# Designing a minibinder against a DUF4426 domain-containing protein

The target is a DUF4426 domain-containing protein from Idiomarinaceae.

Target sequence: MKYLPFILVLFLSACQSTPAQQTSSETEPTSQTFAEYIRDSKPPAGPRHIVNEGVIDPIEAVVTAAQSAPNSFVGTFGMEVRNTGQLPGILFLNSELNYREQFNLTVAMDESVARYLTRTYGRNWFNDVIGKQIEVRGEAERVVIWFNCDGQRTSSYYYQTQIRVTHPDQFKIVPSNAP

Starting binder sequence: DPEEELIQLFLSMVAQIKDNKEKMKKLYELLFKRNKEFRRALKRHLSREEIEELKRLFESFDFGGGDDFDFDFDDD

Predicted complex (target, then binder):
Amino acid sequence: MKYLPFILVLFLSACQSTPAQQTSSETEPTSQTFAEYIRDSKPPAGPRHIVNEGVIDPIEAVVTAAQSAPNSFVGTFGMEVRNTGQLPGILFLNSELNYREQFNLTVAMDESVARYLTRTYGRNWFNDVIGKQIEVRGEAERVVIWFNCDGQRTSSYYYQTQIRVTHPDQFKIVPSNAP
Amino acid sequence: DPEEELIQLFLSMVAQIKDNKEKMKKLYELLFKRNKEFRRALKRHLSREEIEELKRLFESFDFGGGDDFDFDFDDD
């Protein structure tokens, strides 16, 4: 179960060094879908409050995660959401239009959390979040994304930095027009 | 080699953000906080020519401390 499909892998049989898309092709539930794996993971029971001490921007998050790899590091992260994506069971918020850029930070949010957040931010919040500032408390992790060829992992890969959101208390849209 | 991977990340970020002064300043300041350890790593992995290219790039932005990157890379 080390092959987490968080946000990244659209399996293409082309055996390319770069995946064509960061969307999951694993709608197949037979071998424990990646969405089921993510959903079964128990989130940490730690504090749910957003800590305002030192908000980490995407570049610092990427560098610090690389220095901490293979371990994650805990912090409060701030970014403008410039793009979004989704896979079955998980939604993504990206700090860059092109999520393959080295300085992109990705928030990977459980779909159940995103659904809960409609109570706070409205039913269209996920579409409306582009251009807004968010803060996320959690663990940033450098993820090695292997390219698969016909279900077999290759030696080709690239890095992405992700923060997993499994509780609504981890996530906040910063009011932009608060007087 | 974890050190080489960090150097490759840094170079890749520089190449992607070289036209963005604010991001370049942020990256420069991050490395300055860890400059003794990271500067030594850069010297181990980059040629003299590559180090000069980085120096010229940071100087082009004139961050007020643009020559800090030119310190002796072996110093603590």

All structures and outcomes here are computed predictions, with no experimental measurement behind them.

Candidate 1. E5Q removes the charge from a glutamate in binder helix 1 that forms a salt bridge with target R142. The change is predicted to be harmless but brings no gain, so the starting design remains the incumbent, the best design so far. Q5 only grazes target R142 and Y159, which suggests the bridge contributes little.

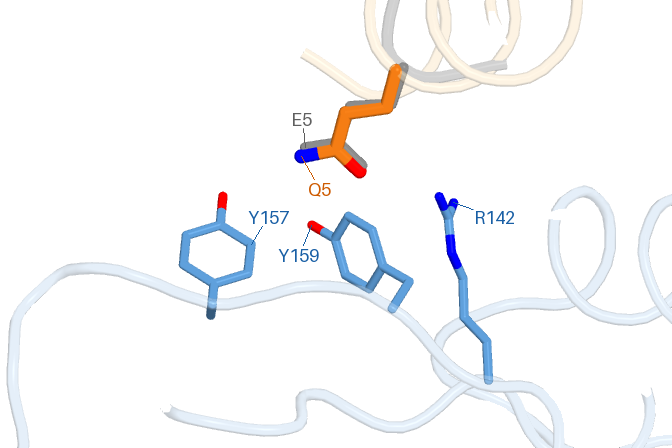
E5Q near target R142, Y157 and Y159, with the old side chain gray, the new one orange and target residues blue. Only one of the repeated predictions is pictured each time, with dashes for its possible hydrogen bonds; some don't hold up in repeat predictions, and the text doesn't count them.

Candidate 2. L9I and Q16L both alter helix 1. Binder L9 rests on target V62 and Q102, while Q16 lies against target E101, Q102 and F103 and hydrogen-bonds to the Q102 backbone. Computed binding goes down, and the pair is dropped. The binder cannot be placed reliably. Leucine's side chain cannot make that hydrogen bond, and isoleucine branches closer to the backbone, so either change could be responsible.

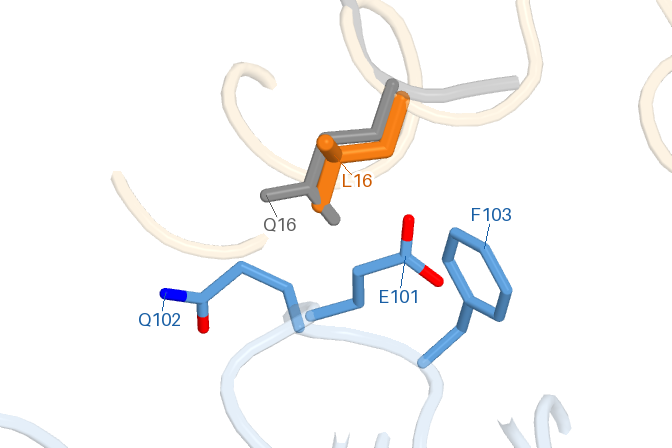
Q16L overlaid on the earlier pose, with target E101, Q102 and F103.

Candidate 3. E5V puts a small hydrophobic residue in place of the glutamate paired with target R142. It scores about level with the incumbent, which stays. V5 hardly reaches R142, again implying that the salt bridge is dispensable.

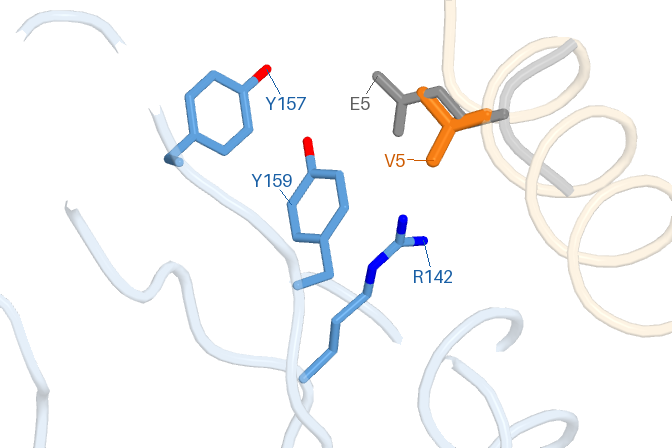
E5V beside target R142, Y157 and Y159.

Candidate 4. R34Q replaces a helix 2 arginine that has no lasting contact with the target. Computed binding is essentially unchanged, and R34 is kept. The glutamine finds no steady partner either, so this charge probably matters little to the interface.

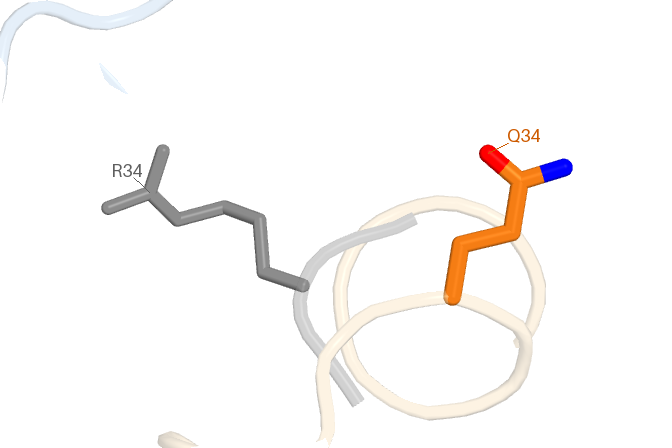
R34Q, with no target residue close enough to draw.

Candidate 5. S12E lengthens and charges a helix 1 side chain that sits against target Q102. It is predicted to be tolerated, without displacing the incumbent. E12 keeps that contact and adds a hydrogen bond to Q102, but the binder shifts and its K26 stops packing against target D57. The gain and loss may cancel.

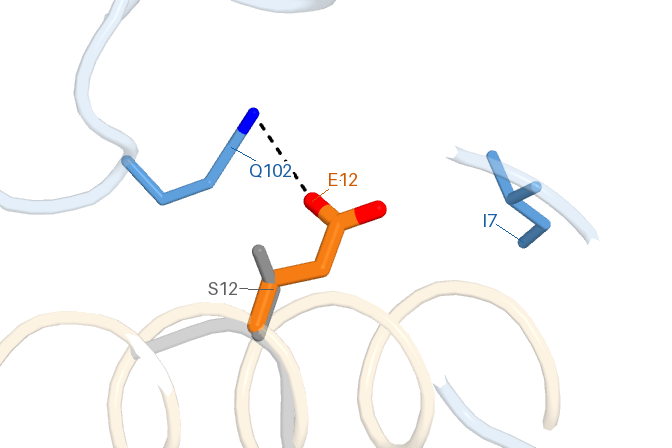
S12E with target I7 and Q102, the old binder overlaid on the new pose.

Candidate 6. L57I reshapes a helix 4 residue with no steady target contact. The change is predicted to be helpful and enters the incumbent. I57 has no steady partner either, but binder L11 and L46 now meet target Y3, and binder M13 gains target V62. The effect may be indirect, through the packing of the binder's own helices.

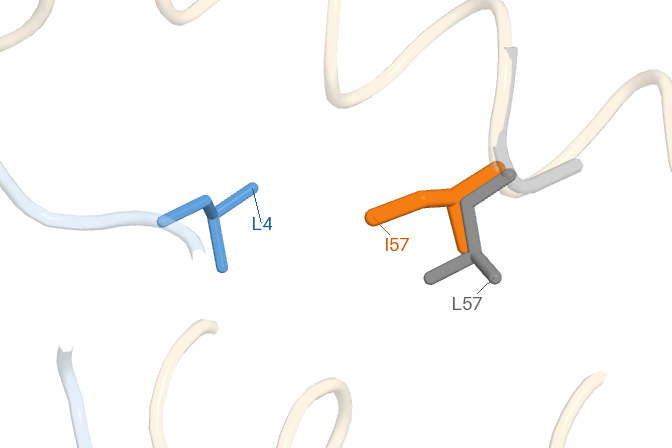
L57I with target L4, the old binder overlaid on the new pose.

Candidate 7. L9F and M13L change two hydrophobic residues of helix 1. L9 touches target V62 and Q102, and M13 spans target V62, V63, Q102 and F103. Together they are computed to be unfavorable and are discarded. F9 adds target A66, but L13 reaches neither valine. Binder S12 gains a hydrogen bond to Q102, while binder L46 loses target Y3. Either the loss of methionine's flexible reach or the bulk of the ring could explain the decline.

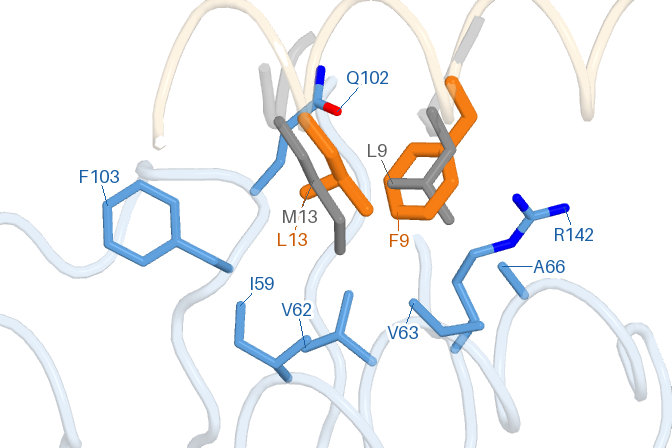
M13L and L9F among target residues including V62, V63, A66, Q102 and F103.

Candidate 8. E4S shortens a helix 1 residue that brushes target Y3, and L54F enlarges a helix 4 residue with no steady target contact. This candidate scores below the incumbent and is set aside. Neither new residue engages the target, and binder L11 and L46 both lose Y3. Altered packing within the binder is one possible cause.

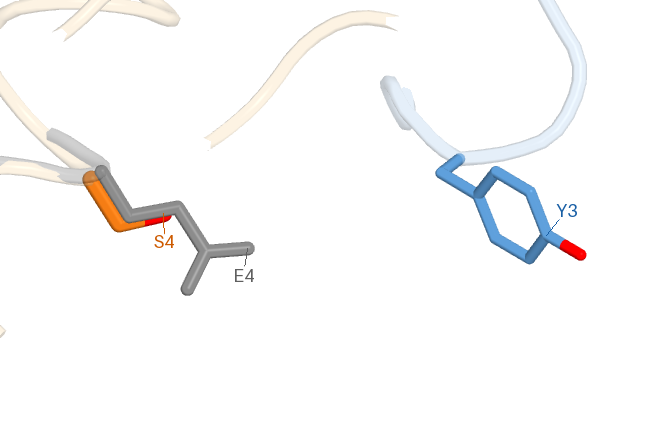
E4S next to target Y3.

Candidate 9. E5D shortens the helix 1 partner of target R142. K26R, in helix 2, replaces a lysine that lies against target D57 and I59 and forms salt bridges with D57 and E60. Computed binding goes up, and both changes are carried forward. R26 keeps the lysine's contacts, D5 only skims R142, and binder M13 loses target V63. Arginine's broad charged group may suit the two acids, but the contacts show no clear gain and neither change is tested alone.

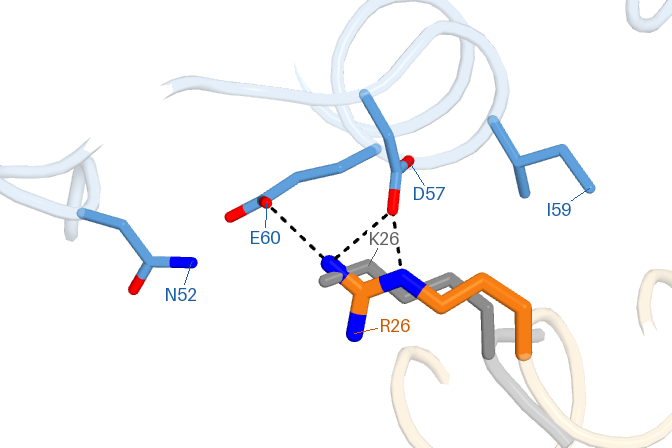
K26R with target N52, D57, I59 and E60.

Candidate 10. I17M changes a helix 1 contact with target F103, and L31I a helix 2 contact with target V63. The pair is predicted to be harmful, so the incumbent stands. M17 reaches target I59 as well as F103, while I31 nearly loses V63. Binder L6, N35 and F38 gain contacts with target A66, Q67 and V63, respectively. These additions do not explain the decline, though isoleucine may fit position 31 poorly.

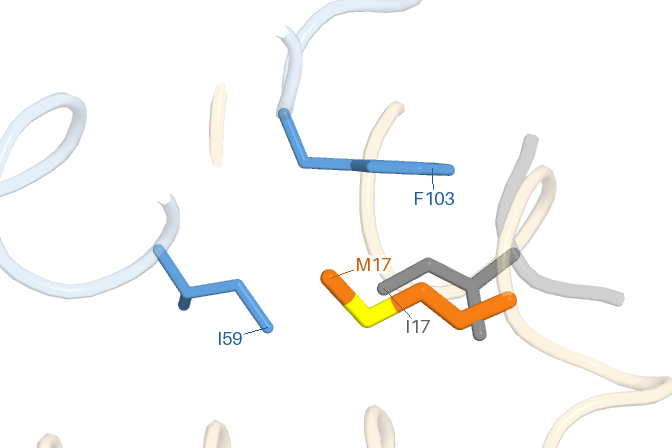
I17M beside target I59 and F103.

Candidate 11. L27M and L31R both fall in helix 2, where L27 lightly touches target I59 and V63, and L31 rests on V63. They are predicted to be severely damaging and are not kept. No dependable bound arrangement emerges. A long, charged side chain beside hydrophobic V63 could be costly, although the methionine may also contribute.

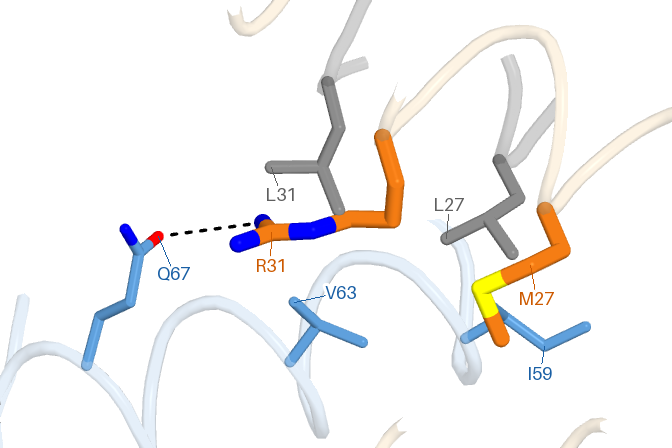
L31R and L27M with target I59, V63 and Q67.

Candidate 12. L9I alters the leucine against target V62 and Q102, and L31E the leucine against target V63. Computed binding falls sharply, leaving the incumbent in place. I9 trades its partners for target Y159, while E31 keeps V63 and hydrogen-bonds to target Q67. Binder L6 and E50 also gain contacts. Losing the leucine's fit at position 9, or putting a charge against a valine, plausibly outweighs these gains.

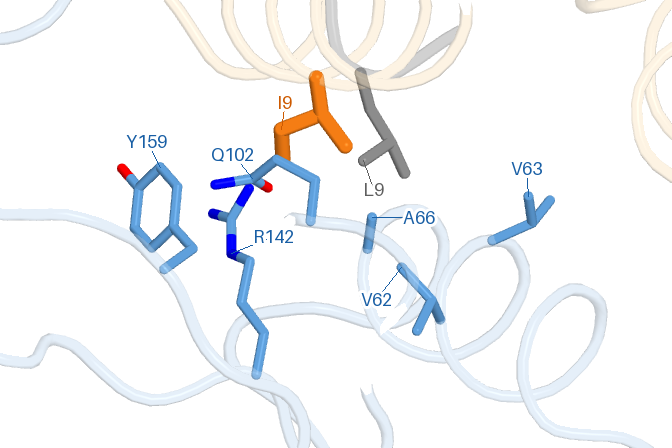
L9I among target residues including V62, Q102 and Y159.

Candidate 13. P2K replaces a proline at the start of helix 1 that has no steady target contact, and L31Q makes the residue on target V63 polar but uncharged. The combination is computed to be favorable and becomes the incumbent. K2 lies against target Q67 and hydrogen-bonds to the backbone of Q67 and A69. Q31 retains V63, and binder L6 gains target A66. Lysine may cap the exposed carbonyls at the end of the target helix, though its effect cannot be separated from that of Q31.

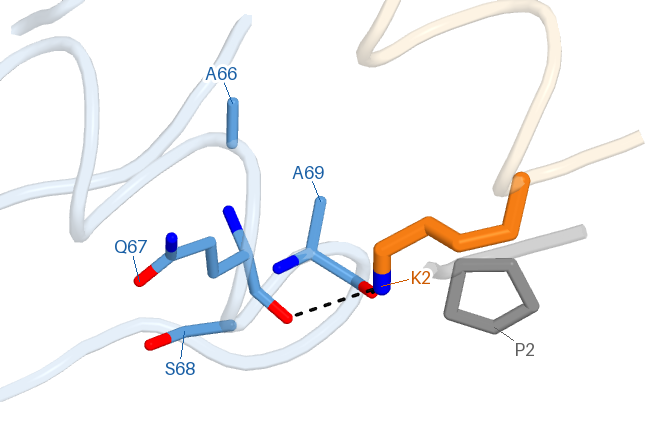
P2K beside target A66, Q67, S68 and A69.

Candidate 14. L27A trims a helix 2 leucine that just reaches target I59, and E50Y puts a ring at a helix 4 position without steady target contact. The result scores far below the incumbent and is dropped. Its position on the target is uncertain. The sparse original contacts do not explain so large a loss, but L27 might support the binder's fold.

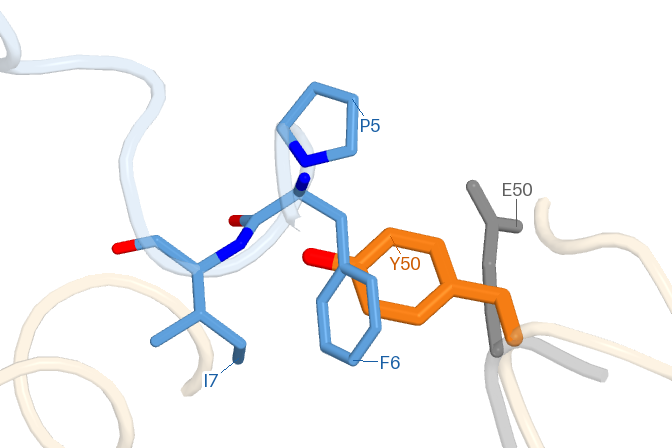
E50Y overlaid on the earlier pose, with target P5, F6 and I7.

Candidate 15. Q16M and Q31F make two glutamines hydrophobic. Q16 contacts target E101 through F103 and bonds to the Q102 backbone, while Q31 sits on target V63. The pair is computed to be strongly unfavorable, and both glutamines stay. With no reliable placement to inspect, the lost backbone hydrogen bond and crowding at V63 are both possible causes.

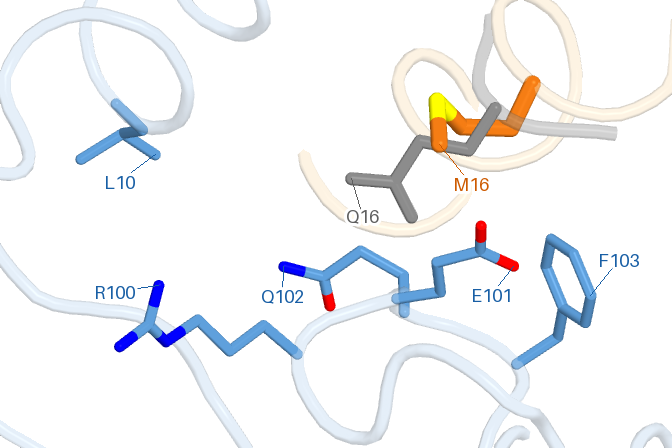
Q16M with target L10, R100, E101, Q102 and F103.

Candidate 16. L6R and S12A alter helix 1, where L6 leans on target A66 and Q67, and S12 grazes target L10 and Q102. They are predicted to be harmful and are left behind. The binder shifts, R6 only brushes Q67, and A12 makes scant contact with Q102. Binder K2 loses its hold on Q67, although binder D5 gains a hydrogen bond to target Y159. Leucine at position 6 may help seat this end of the helix.

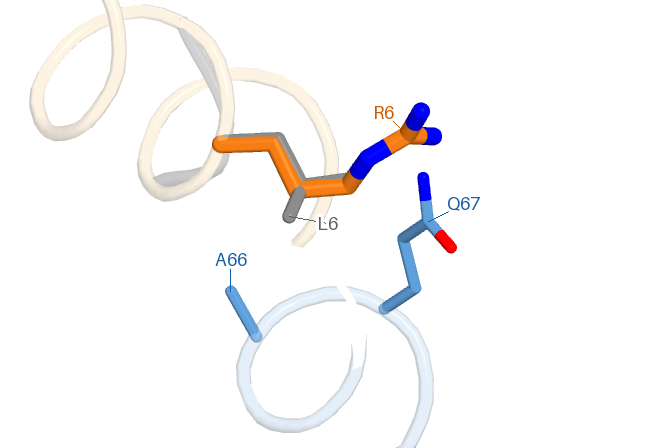
L6R with target A66 and Q67, the old binder overlaid on the new pose.

Candidate 17. Q16H replaces the glutamine bonded to the target Q102 backbone, and R26K restores lysine where arginine meets target D57, I59 and E60. Computed binding drops steeply, so neither is adopted. In a shifted pose, H16 touches target P44 and F103 without the backbone bond, and K26 keeps both salt bridges but loses I59. Binder M13 and I17 lose target Q102 and F103, respectively. Since lysine serves in earlier incumbents, histidine is the likelier cause, though it is not tested alone.

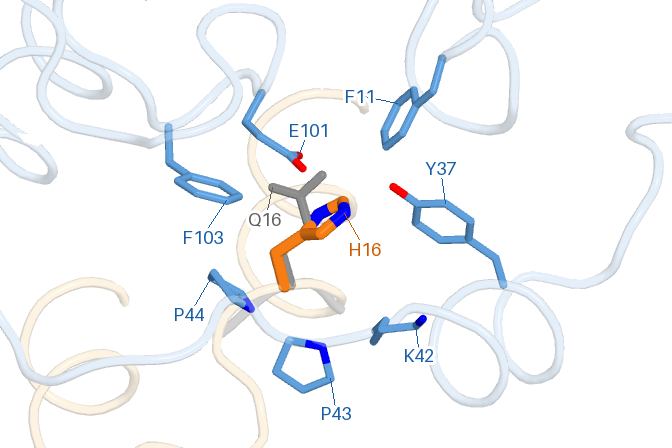
Q16H near target residues including P44, E101 and F103, the old binder overlaid on the new pose.

Candidate 18. L11Y and S12T change neighbors in helix 1. L11 makes glancing contact with target I7, as S12 does with target L10 and Q102. The pair is predicted to be advantageous and joins the incumbent. Y11 has no steady target partner, while T12 settles against Q102. Threonine's extra methyl group may improve the fit, but an indirect benefit from tyrosine is also possible.

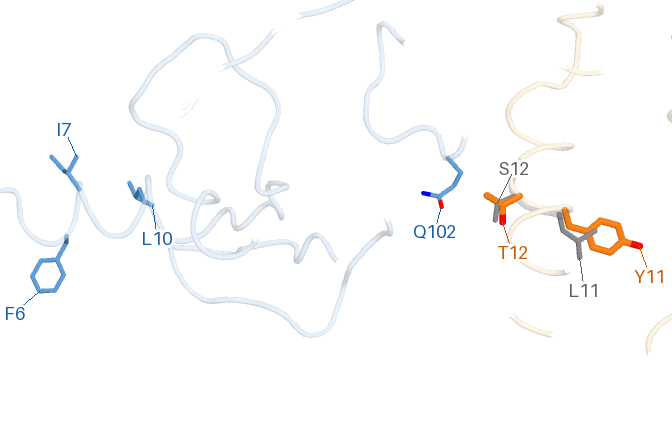
S12T and L11Y with target F6, I7, L10 and Q102.

Candidate 18 is the best design overall, with predicted binding far above that of the start and a confidently modelled interface. It carries P2K, E5D, L11Y, S12T, K26R, L31Q and L57I.

Final binder sequence: DKEEDLIQLFYTMVAQIKDNKEKMKRLYELQFKRNKEFRRALKRHLSREEIEELKRIFESFDFGGGDDFDFDFDDD

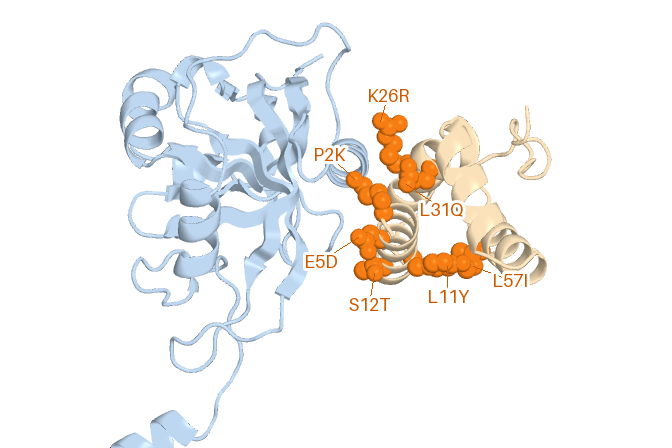
The final complex, with the target pale blue, the binder pale orange and side chains that differ from the start as orange spheres.

The predictions favor a binder that covers the target's I59 to Q67 helical surface and its E101 to F103 loop with two helices. On helix 1, hydrophobic L6, L9, M13 and I17 together cover target V62, A66, Q67, Q102 and F103, with a small threonine at position 12 beside Q102. Two polar binder residues bond to the target backbone: lysine at position 2 and glutamine at position 16. Every candidate that replaces binder L9 or Q16 scores lower, though each also carries a second change.

On helix 2, the favored design pairs positive side chains with target acids: K23 with E96, and R26 with D57 and E60. Binder L27 and L30 cover target I59, and an uncharged glutamine or leucine at position 31 meets target V63. Outside the interface, isoleucine at binder position 57 is the only change predicted to help when tested alone.

The predictions argue, mostly from paired changes, against charge or an aromatic ring at binder position 31, arginine at position 6, and replacing L9, M13, Q16 or L27. They place little value on the salt bridge to target R142, and they do not reliably reward new contacts gained at the expense of existing ones.